The target is a cupin domain-containing protein from Psychrobacter.

Target sequence: MSSDETQHVVIDTYKDANWQQQGNRNICPLFSDGVEHVSLQRIDAGELLFTETIHGGAEILVVAGELIEGKQVYQQDSWIRLPIDINVQIKAGVEGATIYLKTGHLNHVIGLDIQEA

Starting nanobody, numbered sequentially rather than by an antibody scheme: QVQLQESGGGLVQPGGSLRLSCAASGTSISGNAMGWYRQAPGKERELVASILDEDIALYAESVEGRFTISRDNVKNTLYLQMNSLKPEDTAMYYCRDFPDNSWGQGTQVTVSS

The predicted pose of the binder on its target:
């Protein structure tokens, strides 16, 4: 019994529990408080990870496959941290990629919504 | 800058259990994404378990259901509980703090029948 303790959420990235098709991407939402969003995502081969400016930063773990940014290859188990207000051209490699993606978390630190609606 | 030191490795029979510890010093690891990696001789290093937020853990398929990652923020220590160990789990195990890109020196786990 651990009602007062933090519980681990174990997400099986190799099973399809909680995976949802959203557009042309499979997403497994993990957490959101309206500012910060955390998910697992399956990215099809060659697909861009981000199609718009990253306003609140991003943290990425490559769970399977690889990501490519120009000549840089981010193999499985790579950790990538992106700052606020950056445009990047990161895409999944030839076999696609599965990633953990956290966005918006730096808006908590700054105390501002850097992007207005 | 965080400094990490692993312990708890050893020799164990198949089906046995071990708990690895990763004691952190220099700064708090609370809230940091962290992971346990392993490297067997002649193999590439692989991530076997990660704690990516206080409530989110991911596991490699080969260890899912057998390994549990956890963190004690009071003791500033990351743990890996390894159950139902198999000979293929034999490796040097490393703790990593992702934001600081800090690694420990590793602790050897040997599963031998």
């Amino acid at each position: 019994m651990s009602s007062d303790e933090t519980q681990h959420v174990v997400i099986d990235t190799y099973k399809d529990a909680n995976w949802q098709q959203q557009g042309n991407r499979n997403i497994c939402p993990l957490f959101s408080d309206g500012v910060e969003h955390v998910s697992l995502q399956r990215i099809d081969a060659g697909e861009l990870l981000f199609t718009e400016t990253i306003h609140g930063g991003a943290e990425i773990l490559v769970v399977a496959g690889e990501l490519i940014e120009g000549k840089q290859v981010y193999q499985q188990d790579s950790w990538i941290r992106l700052p606020i207000d950056i445009n990047v051209q990161i895409k999944a490699g030839v076999e696609g990629a599965t990633i953990y993606l956290k966005t918006g978390h730096l808006n908590h630190v700054i105390g501002l919504d850097i992007q207005e609606a | 800058q965080v400094q990490l030191q692993e312990s708890g490795g050893g020799l164990v029979q198949p089906g046995g259990s071990l708990r690895l510890s990763c004691a952190a010093s220099g700064t708090s690891i609370s809230g940091n994404a962290m992971g346990w990696y392993r490297q067997a001789p002649g193999k590439e290093r692989e991530l076997v378990a990660s704690i990516l937020d206080e409530d989110i853990a991911l596991y490699a398929e080969s260890v899912e259901g057998r390994f549990t990652i956890s963190r004690d923020n009071v003791k500033n220590t990351l743990y890996l509980q390894m159950n139902s160990l198999k000979p293929e789990d034999t490796a040097m195990y490393y703790c990593r703090d992702f934001p600081d890109n800090s690694w420990g020196q590793g602790t050897q786990v040997t599963v031998s029948s």

Every structure and binding outcome here is a computational prediction, not a measurement.

Q: What do A57→K in the binder's CDR2 and F98→I in CDR3 do? A57 grazes target V9 and I11, while F98 rests against target W79.

A: Predicted affinity falls sharply, and no reliable pose emerges. Losing an aromatic partner for W79 may be responsible, but the mutations are not tested separately.

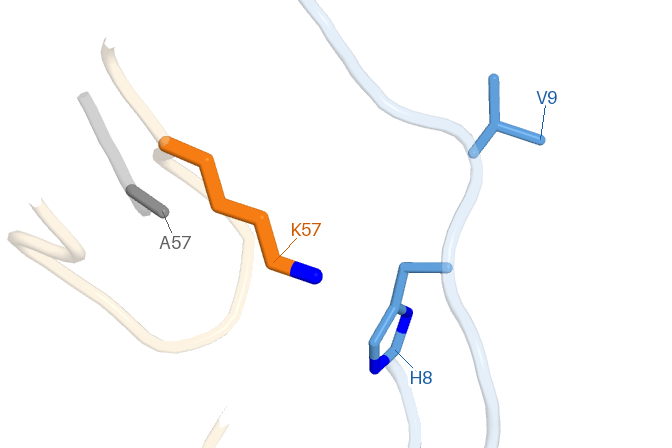
A57→K near target H8 and V9, with the old side chain gray, the new one orange and target residues blue. Only one of the repeated predictions is pictured each time, with dashes for its possible hydrogen bonds; some don't hold up in repeat predictions, and the text doesn't count them.

Q: Binder L58, in CDR2, lies against target I11 and L40. What happens with L58→A?

A: The candidate ranks far worse and has no dependable pose. Alanine is probably too short to fill this hydrophobic patch.

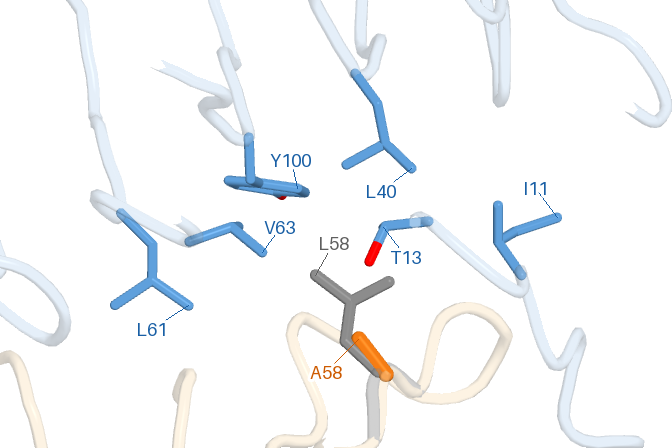
L58→A, overlaid on the parent's pose, with target I11, L40 and L61.

Q: How about S50→T with F98→P? Binder S50, in CDR2, only brushes target L61, while F98 contacts target W79.

A: Predicted affinity drops steeply, leaving the binding mode uncertain. Both candidates lacking F98 fare badly, suggesting that its ring matters, although each carries a second mutation.

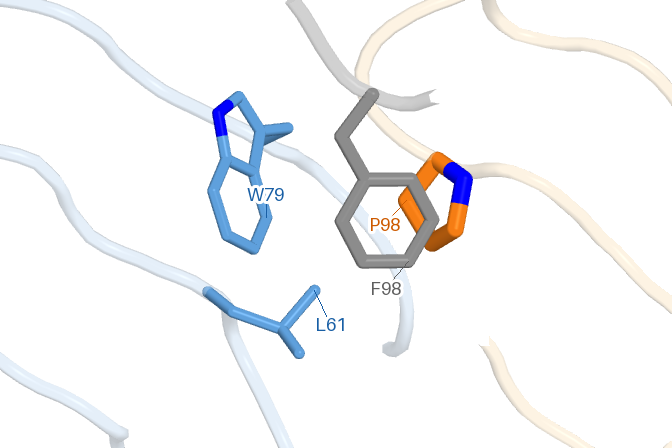
F98→P beside target L61 and W79.

Q: In CDR2, L52 contacts target L61 and Y100, with a backbone hydrogen bond to Y100, and I56 meets target L30 and V38. What follows from L52→G and I56→L?

A: This pair ranks much worse, with no convincing placement on the target. Glycine removes a hydrophobic side chain and leucine reshapes another, so either could spoil the fit.

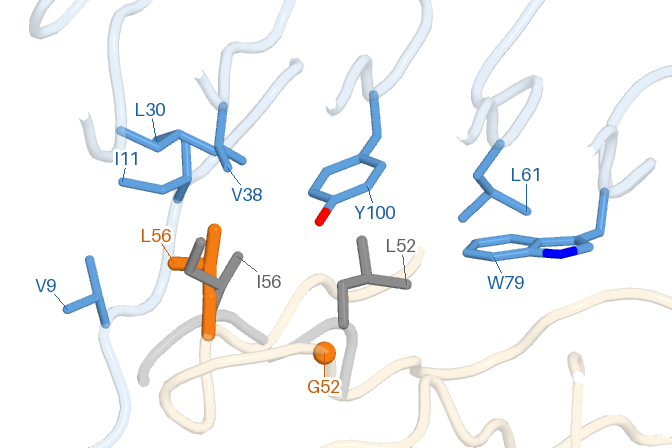
I56→L and L52→G, overlaid on the parent's pose, with target L30, V38, L61 and Y100.

Q: What about L52→I with Y59→V? Binder L52 sits on target L61 and Y100, and Y59, also in CDR2, skims target V10.

A: Predicted affinity falls a long way, and the pose is unresolved. Both replacements branch close to the backbone, which may suit this loop poorly.

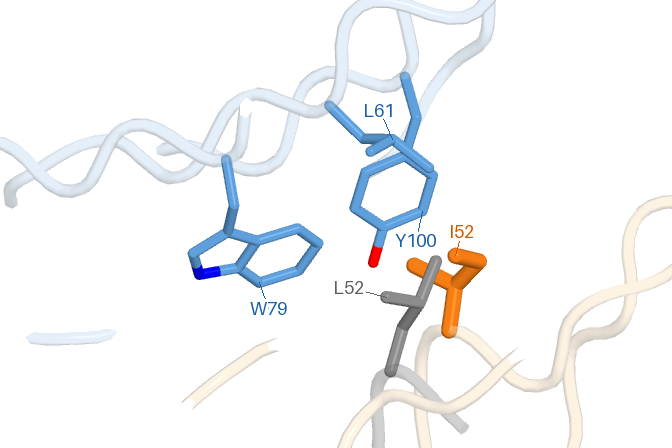
L52→I near target L61, W79 and Y100.

Q: Binder E54, in CDR2, has no lasting target contact, and A57 lightly touches target V9 and I11. How do E54→Y and A57→K fare?

A: Predicted affinity rises, and this candidate becomes the parent sequence. Y54 packs against target F31, E36 and V38 and hydrogen-bonds to E36. K57 contacts target D12, forming a backbone-to-backbone hydrogen bond. Binder D53 gains packing and a salt bridge with target K102, while L52 loses its bond to Y100.

Trading a negative charge for a polar ring plausibly suits the area around E36. K57 is evidently tolerable here, which casts more suspicion on F98→I in the first candidate.

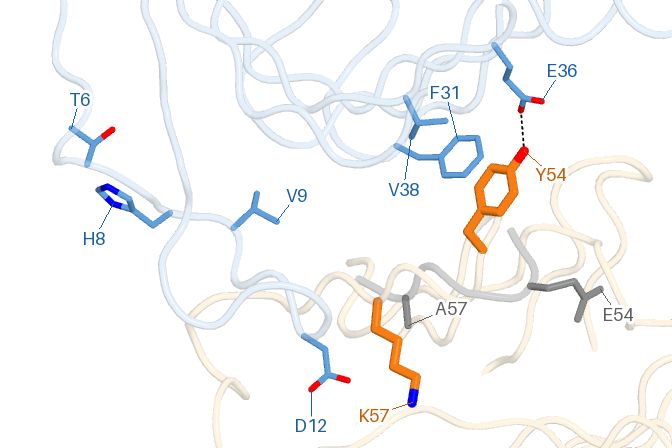
A57→K and E54→Y with target D12, F31, E36 and V38.

Q: What does Y54→G do, given the tyrosine's contacts with target F31, E36 and V38?

A: It ranks worse than the parent sequence. G54 makes no steady contact, and binder L58 loses target L40, though D53 gains a backbone hydrogen bond to target Y100. This single mutation suggests the tyrosine side chain contributes in its own right.

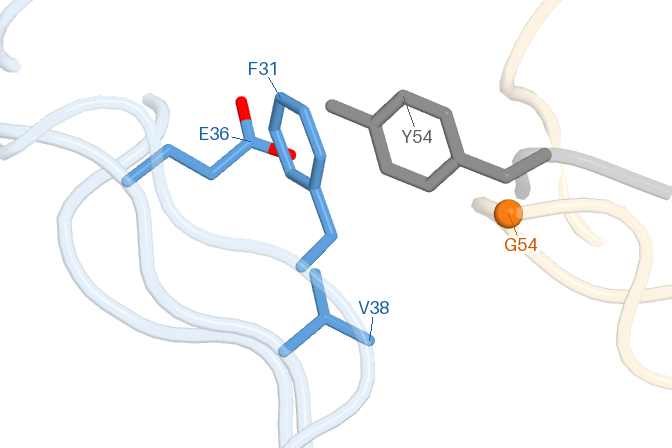
Y54→G beside target F31, E36 and V38.

Q: In CDR2, D55 grazes target T13 and I56 lies on target L30 and V38. What comes of D55→N with I56→Y?

A: Predicted affinity is essentially unchanged, so the parent sequence stays. N55 finds no steady partner, while Y56 contacts L30 and hydrogen-bonds to its backbone. The pose shifts: binder D53 and P99 gain hydrogen bonds to target Y100 and R81 respectively, but L58 leaves target L40. Gains and losses may cancel.

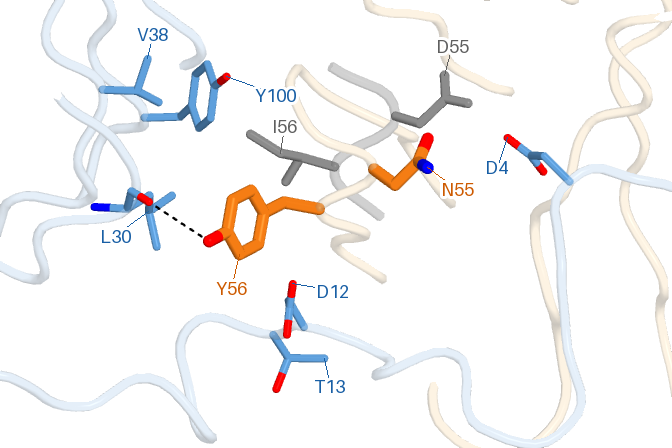
I56→Y and D55→N with target T13, L30 and V38.

Q: Binder L52 rests on target L61 and Y100. What is the effect of L52→F?

A: The candidate ranks better and takes over as the parent sequence. F52 keeps both partners in a shifted pose, and binder D53 loses its packing on target K102 but retains the salt bridge. The larger ring probably covers this hydrophobic surface more fully.

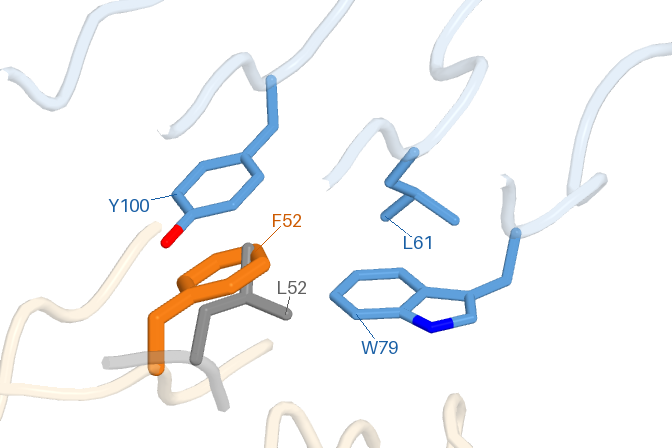
L52→F with target L61, W79 and Y100.

Q: And F52→R with L58→Y? Binder F52 contacts target L61 and Y100, and L58 contacts target L40.

A: A large fall in predicted affinity follows, with no trustworthy pose. Arginine brings charge to a hydrophobic surface and tyrosine may crowd the L40 site, so either could be responsible.

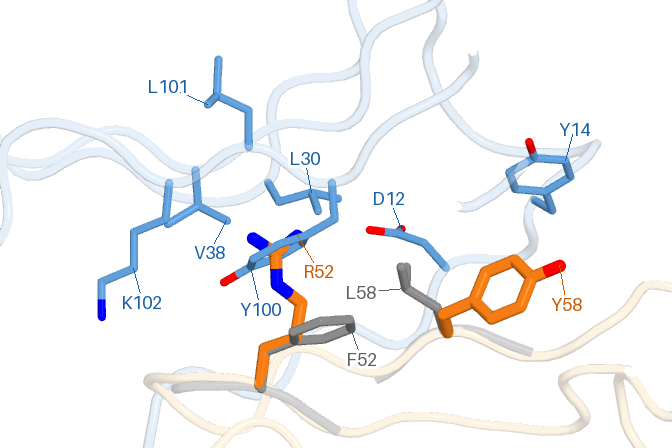
F52→R and L58→Y, overlaid on the parent's pose, with target Y14, L30, V38 and Y100.

Q: Binder D53, in CDR2, forms a salt bridge with target K102 but sits near the like-charged target E36. R96, in CDR3, packs against target D77 and hydrogen-bonds to its backbone. What do D53→F and R96→K bring?

A: The pair ranks far worse. F53 touches K102 without a salt bridge, and K96 hardly reaches D77. Losing both polar links probably outweighs any relief of repulsion from E36.

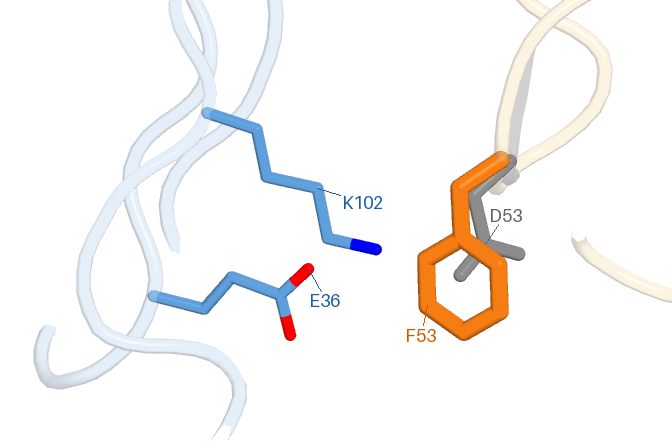
D53→F near target E36 and K102.

Q: How does the binder respond to A33→V and Y59→T? A33, in CDR1, sits against target W79, and Y59 brushes target I11 and Y14.

A: Predicted affinity falls. The pose shifts, V33 still meets W79, and T59 forms a backbone-to-backbone hydrogen bond with target V10. These contacts do not explain the decline.

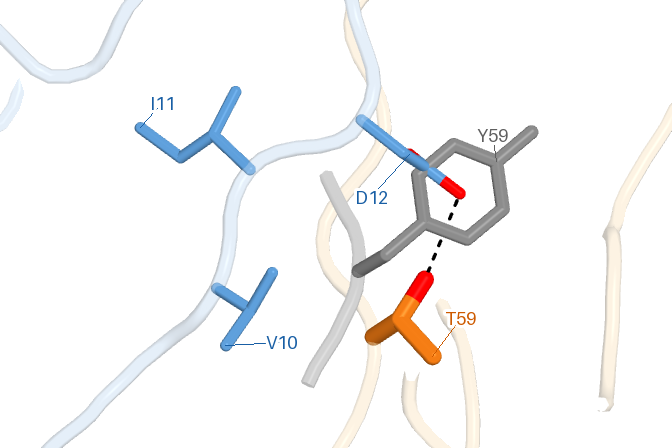
Y59→T beside target V10, I11 and D12.

Q: Binder Y54 contacts target F31 and hydrogen-bonds to target E36, while P99, in CDR3, lies on target W79. What happens with Y54→L and P99→F?

A: This candidate ranks much worse. L54 keeps only F31, and F99 merely skims target E59, W79 and R81, although binder L58 picks up target Y100. Leucine cannot supply the hydrogen bond to E36, and phenylalanine may fit less snugly than proline.

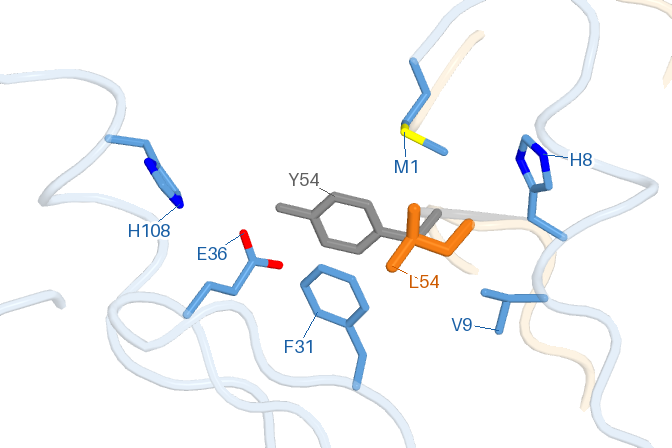
Y54→L near target F31 and E36.

Q: What about N32→L in CDR1 with D55→N? Binder N32 has no stable target contact, and D55 just brushes target Q7 and V10.

A: Predicted affinity rises, and both mutations pass into the parent sequence. N55 now packs against target T6, while L32 still has no steady partner. Removing a negative charge near the target's acidic N-terminus may help, but D55→N gave no net gain alongside I56→Y, so the credit is uncertain.

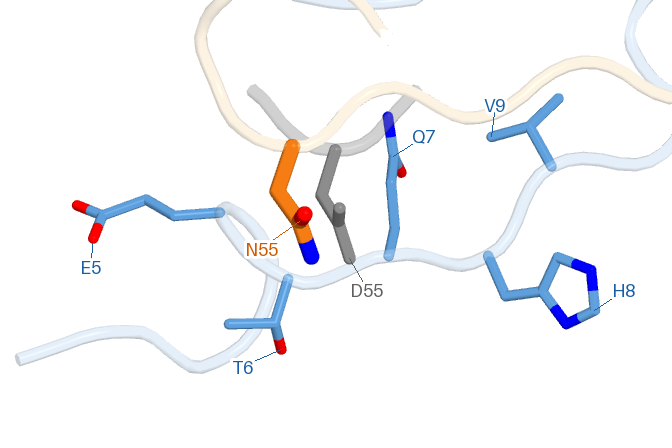
D55→N with target E5, T6, Q7 and H8.

Q: Binder L58 leans on target L40. What does L58→R do?

A: It ranks worse. R58 only grazes target Y14, L40 and V63, and binder framework residue Y37 loses its hydrogen bond to target D77. Together with the alanine result, this suggests a site suited to a medium-sized hydrophobic side chain.

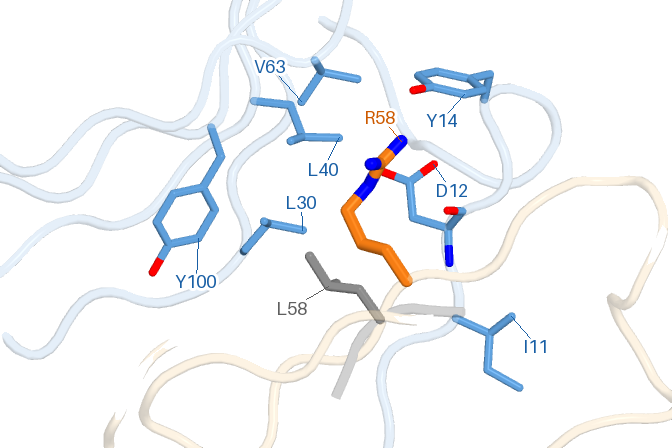
L58→R among target Y14, L40 and V63.

Q: Binder S28, in CDR1, makes no steady target contact, while Y54 lies against target F31 and V38 and hydrogen-bonds to target E36. How do S28→T and Y54→H fare?

A: The candidate ranks better and becomes the parent sequence. H54 packs against F31 and E36 and preserves the hydrogen bond, while T28 has no lasting contact. The smaller polar ring may fit more neatly, though neither mutation is tested alone.

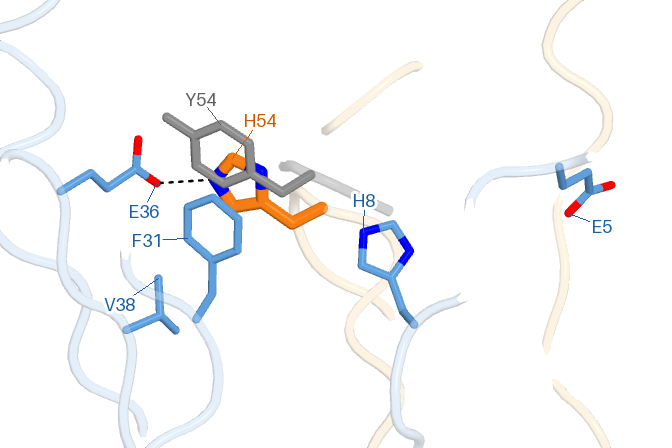
Y54→H with target F31, E36 and V38.

That last candidate is the best overall. It carries S28→T, N32→L, L52→F, E54→H, D55→N and A57→K, ranks far better than the start, and has a confidently predicted interface.

Final sequence: QVQLQESGGGLVQPGGSLRLSCAASGTTISGLAMGWYRQAPGKERELVASIFDHNIKLYAESVEGRFTISRDNVKNTLYLQMNSLKPEDTAMYYCRDFPDNSWGQGTQVTVSS

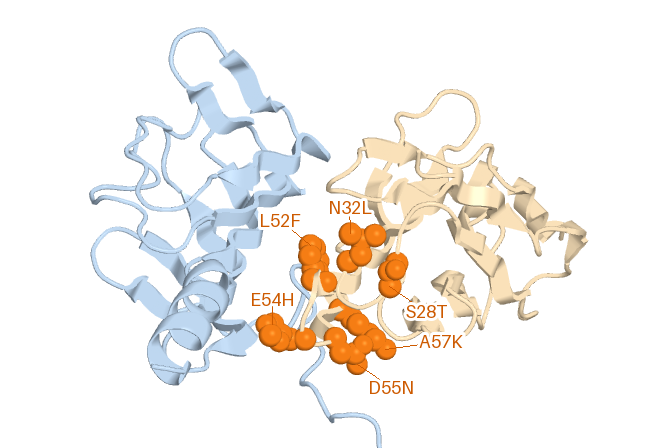
The final complex, with the target pale blue, the binder pale orange and side chains that differ from the start as orange spheres.

For this target, the predictions favor a hydrophobic CDR2 surface: phenylalanine at binder position 52 against target L61 and Y100, leucine at 58 against target L40, and isoleucine at 56 against target L30 and V38, where tyrosine also seems tolerated. Binder A33, F98 and P99 gather around target W79, and candidates that alter them rank worse, though always with a second mutation.

Around these patches, the predictions favor an aromatic hydrogen-bond donor at binder position 54, histidine or tyrosine, facing target F31 and E36. They also support keeping binder D53 paired with target K102, and binder Y37 and R96 bonded to target D77. They disfavor shrinking or charging the side chain at 58, removing the polar ring at 54 and, less certainly, placing glycine, isoleucine or arginine at 52.